Target, a sulfotransferase domain-containing protein from Parvularculaceae: MNLIDRLRPTKEIDRRIFVFTVHKAASLGVYDVMRQVALTERWPIHSANLKTPNLIEPEDISDTGFSKQLTRCSGFVGPVRLPVPVEGLLAEVDKVIIHLRDPRDVLVSMFFSWVYSHPGVDEGVRERHQEHGIERFVMHEAIALKEKYQLYIDNYLSLPQSTLLRYEDFVLDRPAWLQSFLEAAGANPDRGRYRKLASVNHAAGVTEENVRAHIRKAAPGDHREKLEKSTIEKLNRRLESVLTALDYTS

Starting nanobody: QVQLQESGGGLVQAGESLRLSCAASGGTISIYELGWFRQAPGKEREFVASITPSGVYTYAMDFVKGRFTISRDNSKNTLYLQMNSLKPEDTAVYYCAALDDPSPEMRVSKVDYWGQGTQVTVSS

Modelled complex:
């Protein structure tokens, strides 16, 4: 067997696997897993939302362009960070993987991103927002985030081919998350490369202080550390339908 | 799919005002952070201003601060840019943009949906 045979092109598969995420839920990390699985299985992978030129051109994300990708691709498509309306189009998609995060933690993460991360924000404005603004911010932005989550619940998670994966497992139990991802995608979880990929979390545990700092900063329930109890109670009421549907507890 | 269409561009004299609009179709924009970018001849596309999904929180770059005001009307599925005290250096094609993340990286590569652009020309 020569070198060219070992560099064979991706396999044609008869399966289309869409992966959806939300912002503030480590979408680049999810993409890295998708790439490793695609390389291992020799599956095509198509992305619309990354820094490298998209395999799916931005102008192809229109209704017509998205439909073209569904009819032209096999393998992975995504991660798509938006619950695009795909009614009728999902009949052409064999697997849908939805990777979500506790929306209360998303709102907290959005605040810090908004206040500290925009270029040219005056330092005095940032200090005011950090000190006095997070409670108002999460309450104001909760309604739009609820609408986004409701679209995932109504249009995607109700589908028999859908699988819900959680940011919380991605952070706290990467091997379990990976197992579920592989099963949802229809990959064989017993491949040796996947065992190595899952064991990366064990190697990271060798530096316990770095793991603890990472866990505290990325841990589920960061909203309990950042928000007043009265705000959390209001937020829980406002988000109740979403929290209940996705099994996030108060 | 969300589709974005800008309008309101044109030729104006320095010191005058324009209001740009960006109408969305094919889906609601209420779930997106929205923004304006611009691209002058021979230059890279640059970020101008952004607004959160609720419309309550806005940001504008220092080079337009105090002159440009971004706003949105989610009931009309529309984004606006009020441009006052226009200067010749504001001459550019203006693009509306939608993205799902108020990321610190308000960069061209992070935008999920682009409009087609509208020309603004400011003569001295």

The site ran from a helical face (target W114, F137, H140, E141, E147, K148), met mainly by the binder's CDR1 and CDR2, to loops (target H23, K24, R81, L82) met mainly by CDR3. Numbering is sequential along each chain, not by an antibody scheme. All structures and binding effects here were computed, not measured.

Step 1 made Y32F and D100T. Binder Y32 and D100 both lay against target L82, and D100 also formed a salt bridge with target R81 and backbone hydrogen bonds to H23 and K148. The pair was predicted to be strongly detrimental relative to the parent, the best design so far. No reliable pose emerged, and the lost hydroxyl and lost charge could not be weighed separately.

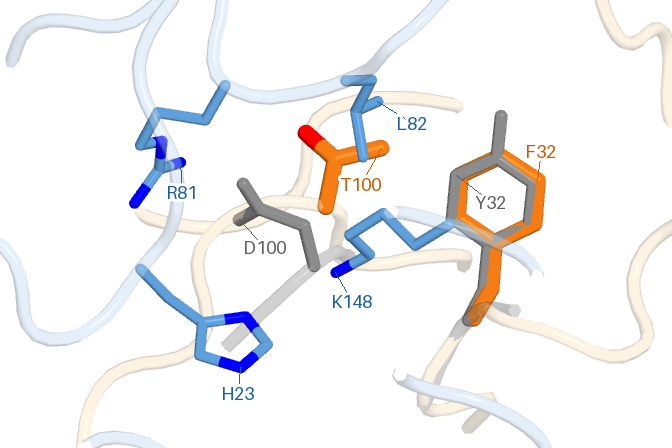
D100T and Y32F laid onto the parent's pose, with old side chains gray, new ones orange, and target H23, R81, L82 and K148 blue. Each close-up shows one of several predicted models, with close polar atoms joined by dashes; the description keeps to bonds found in a majority of the models.

Step 2 made T52I and M106L. Binder T52 touched target W114 and hydrogen-bonded to E141, while M106 touched target H118. Predicted affinity fell far below the parent's. The variant could not be placed confidently, possibly because isoleucine has no hydroxyl to offer E141.

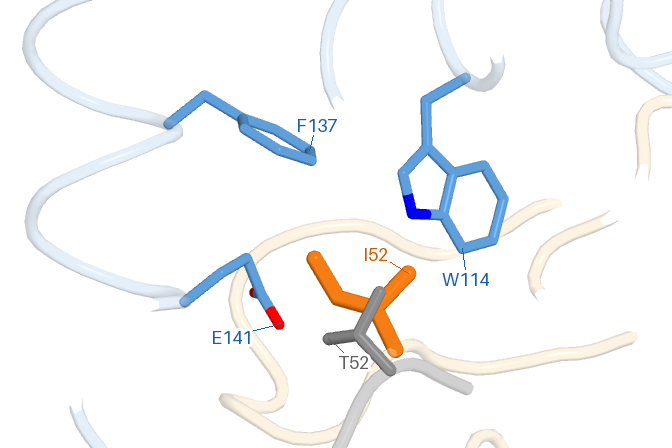
T52I beside target W114, F137 and E141.

Step 3 made S54Q and D112Q. Binder S54 touched target H140 and hydrogen-bonded to E141; D112 paired with target R81 and touched L82. Scoring suggested much poorer binding than the parent's. The pose was uncertain, but glutamine may have been too long to replace serine, and it could not preserve aspartate's salt bridge.

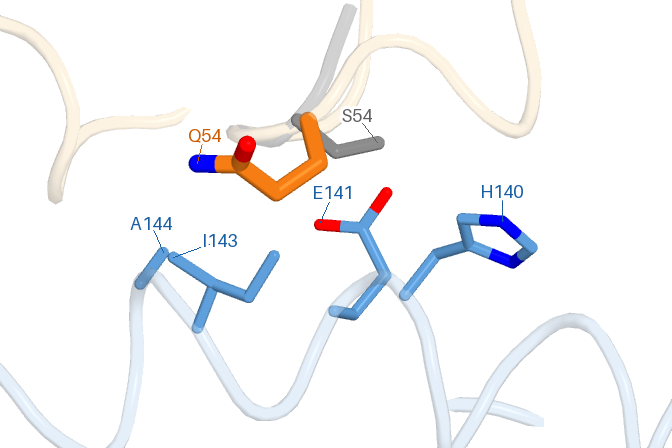
S54Q beside target H140, E141, I143 and A144.

Step 4 combined S54N, at that same serine, with Y57K. Binder Y57 lay against target W114, F137 and H140, hydrogen-bonding to the histidine. The changes were predicted to be highly detrimental relative to the parent. No dependable complex resulted; lysine was plausibly a poor substitute for a ring among aromatic neighbors.

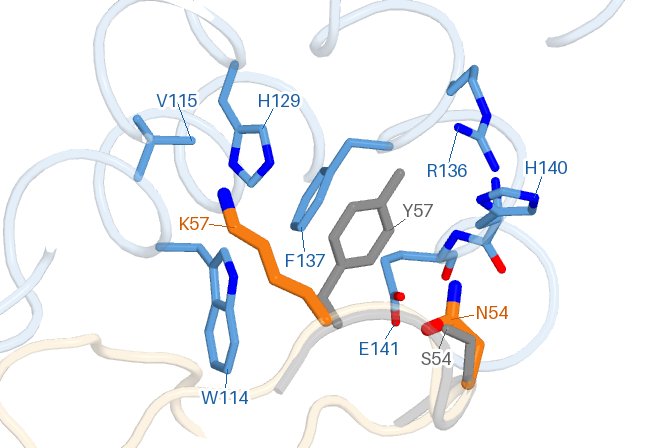
Y57K and S54N laid onto the parent's pose near target W114, F137, H140 and E141.

Step 5 made I31Y and D101N. Binder I31 rested on target P83, E147 and K148, while D101 touched target H23 and paired with K24. Modelled affinity dropped sharply from the parent's. Without a trustworthy pose, crowding by tyrosine and loss of the salt bridge both remained possible causes.

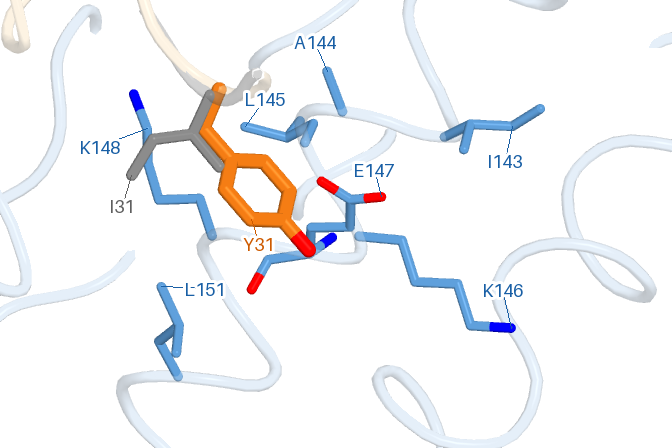
I31Y laid onto the parent's pose near target A144, E147, K148 and L151.

Step 6 made Y32G and D100E, again replacing the ring on target L82 and the aspartate paired with target R81. Scoring pointed to far weaker binding than the parent's. The pose was unresolved. Keeping the negative charge was not enough in this pair, perhaps because glutamate reached too far or glycine loosened CDR1.

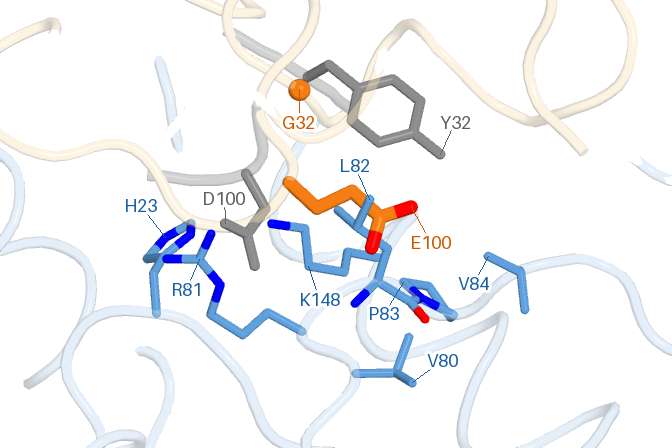
D100E and Y32G laid onto the parent's pose near target H23, R81, L82 and K148.

Step 7 made I51V and K110E. Binder I51 had no persistent target contact, and K110 made a backbone hydrogen bond to target R81. The pair was predicted to be strongly beneficial, and the variant became the parent. Neither new residue held a steady contact, and binder D100 lost its backbone bond to target H23, so the contacts did not explain the gain. A more negative CDR3 may have suited the target's basic loops, but neither change was tested alone.

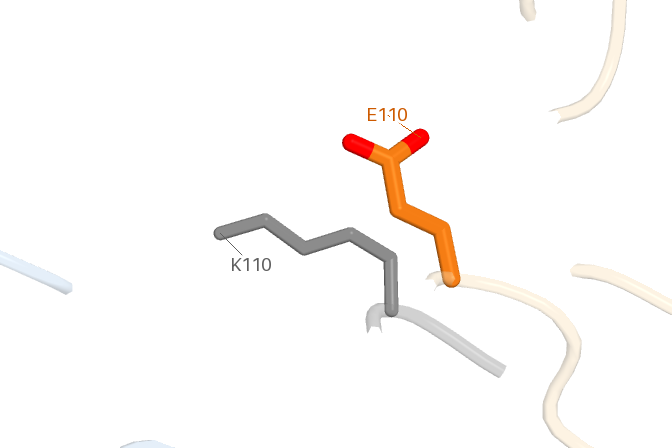
K110E, with no target residue close enough to draw.

Step 8 made V56S and P104F. Binder V56 touched target H140, and P104 sat against target W114, S117 and H118. Computed affinity decreased greatly against the new parent. No convincing pose was found. Serine may have given up nonpolar packing, or phenylalanine may have disrupted a turn shaped by proline.

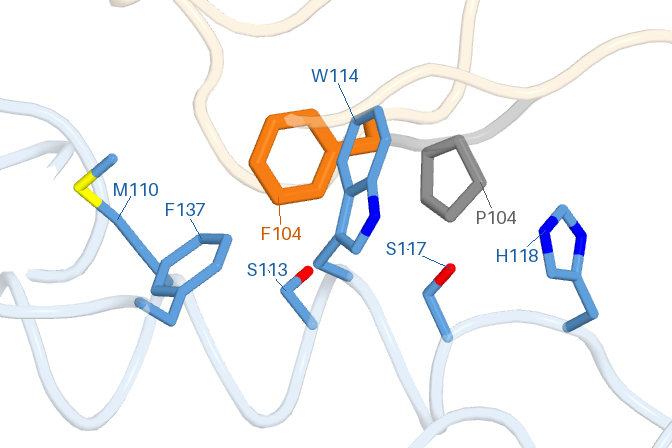
P104F laid onto the parent's pose near target W114, S117 and H118.

Step 9 made S30I and Y32L. Binder S30 hydrogen-bonded to target E147, and Y32 touched target L82. Scoring suggested much worse binding than the parent's. Placement was unreliable; losing the serine hydroxyl, or a ring that supported CDR1, could have been responsible.

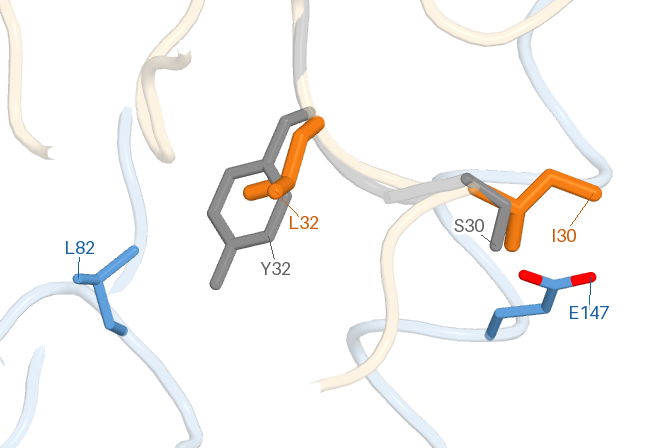
S30I and Y32L laid onto the parent's pose near target L82 and E147.

Step 10 made S50V and S109L. Binder S50 only grazed target W114, and S109 had no lasting contact. Relative to the parent, the changes were expected to be very detrimental. V50 now packed against W114 and L109 brushed the target's P53, but the pose shifted. Binder D100 gained a backbone bond to target R81, while binder P104 left W114. The added bulk may have displaced a better arrangement.

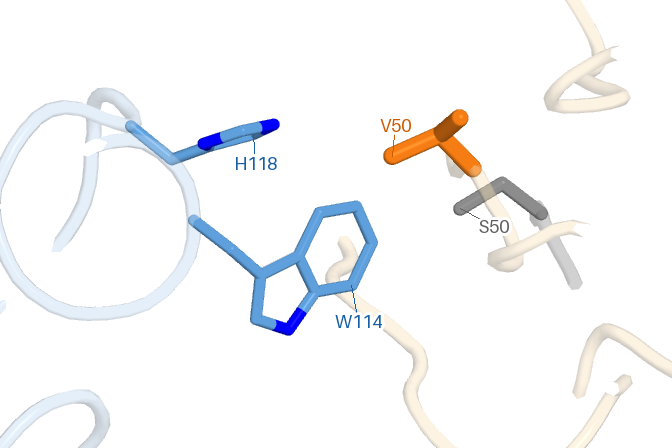
S50V beside target W114 and H118.

Step 11 made S54T and D101Y. Binder S54 bonded to target E141, while D101 touched target H23 and by now paired with both K24 and R81. Predicted affinity fell steeply from the parent's. There was no reliable pose, though a bulky neutral ring seemed ill suited to a place between two positive charges.

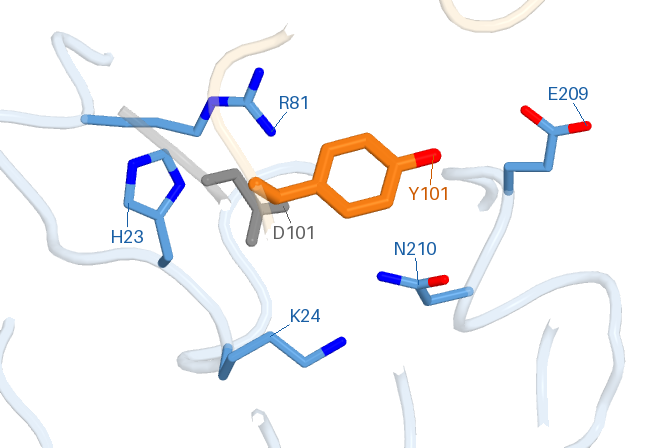
D101Y beside target H23, K24 and R81.

Step 12 made E33S and Y57F. Binder E33 grazed target W114; Y57 lay against target W114, F137 and H140, hydrogen-bonding to H140 and the F137 backbone. Scoring suggested better binding, and both changes were carried forward. S33 made no steady contact. F57 lost the hydrogen bonds but kept its aromatic neighbors and also reached target H132, R136 and E141. The ring apparently mattered more than its hydroxyl, although removing the binder's glutamate may also have helped.

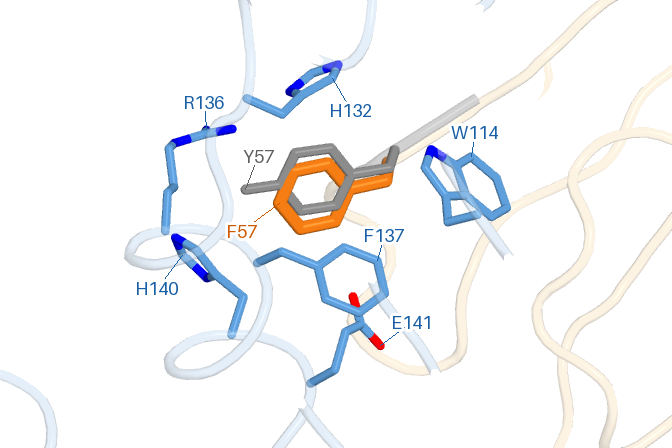
Y57F among target W114, H132, R136, F137, H140 and E141.

Step 13 made D100S and P102V. In this parent, binder D100 hydrogen-bonded to target H23, touched L82 and paired with K148, while P102 touched target M110. The pair was predicted to be beneficial and gave the next parent. S100 kept the H23 and L82 contacts, bonded to the target's R81 backbone and reached K148 through its own backbone. V102 touched both M110 and W114 on the target, while binder Y32 left L82. Compact hydrogen bonding, added nonpolar packing or both may have outweighed the lost salt bridge.

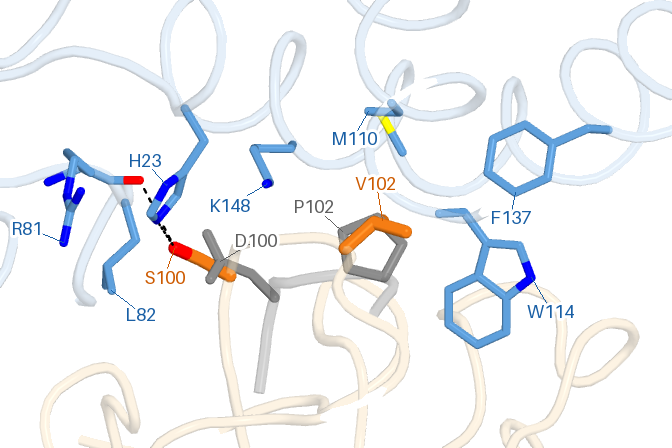
D100S and P102V beside target H23, R81, L82, M110, W114 and K148.

Step 14 made T52R and S54T. Both old residues hydrogen-bonded to target E141, with T52 touching target W114 and S54 touching target H140. Modelled affinity decreased from the parent's. R52 formed a salt bridge with E141, but T54 made no bond to it. Binder F57, S100 and D101 lost their links to target R136, K148 and K24 respectively, and although binder Y59 gained target V125, binder D62 came near the like-charged target D122. The new bridge seemingly did not repay these disturbances.

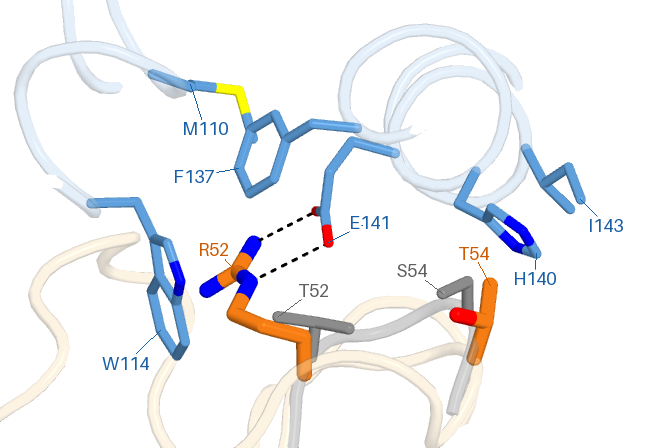
T52R and S54T beside target W114, H140 and E141.

Step 15 made P53V and T58Q. Binder P53 rested on target A144, and T58 skimmed target W114. Scoring indicated far poorer binding than the parent's. V53 kept A144 and added a backbone bond to target E141, while Q58 still skimmed W114. Binder V102 gained target F137, and binder I31 lost target K148. These contacts hardly explained so large a drop; proline may have been holding CDR2 in shape.

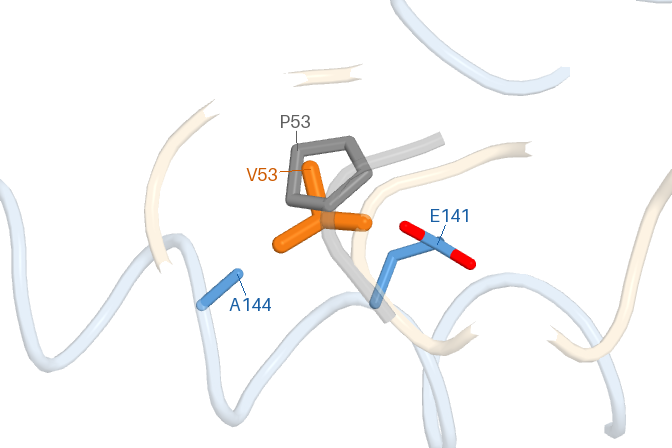
P53V beside target E141 and A144.

Step 16 made S30N and T52D. Binder S30 hydrogen-bonded to target E147, and T52 bonded to target E141 while touching W114. Computed affinity was far below the parent's. The complex could not be modelled confidently, and repulsion between the new aspartate and E141 was one plausible cause.

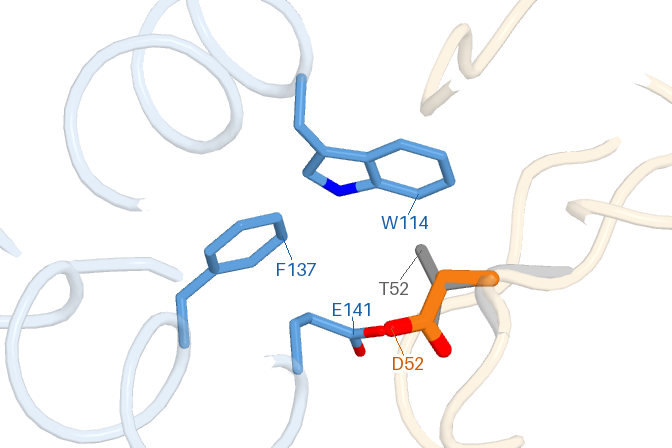
T52D laid onto the parent's pose near target W114, F137 and E141.

The best design came from step 13 and carried E33S, I51V, Y57F, D100S, P102V and K110E. It was predicted to bind far better than the start, with a confidently modelled interface.

Final sequence: QVQLQESGGGLVQAGESLRLSCAASGGTISIYSLGWFRQAPGKEREFVASVTPSGVFTYAMDFVKGRFTISRDNSKNTLYLQMNSLKPEDTAVYYCAALSDVSPEMRVSEVDYWGQGTQVTVSS

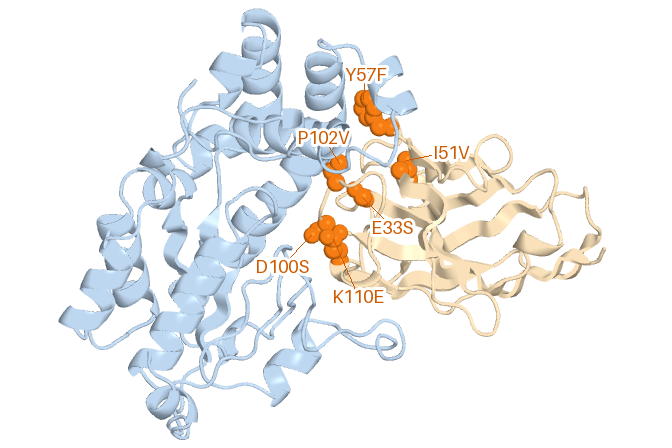
The whole final complex, with the target pale blue, the binder pale orange and side chains that differ from the start as orange spheres.

The predictions favored a binder with small hydroxyl residues facing the target's glutamates: S30 at E147, and T52 and S54 at E141. They favored nonpolar packing around target W114, from binder F57, Y59, V102 and P104, with I31, P53 and V56 covering the neighboring surface. At the target's basic loops, they favored a small hydrogen-bonding residue at binder position 100, aspartate at 101 for target K24, and retention of binder D112. The largest predicted gain came from V51 and E110 together, neither a steady contact. Variants fared worse when they enlarged or charged the residues facing the glutamates, replaced binder Y32, P53 or P104, neutralized D101, or added bulk at 50 and 109. Because every change came paired with another, these preferences for single positions remained inferences.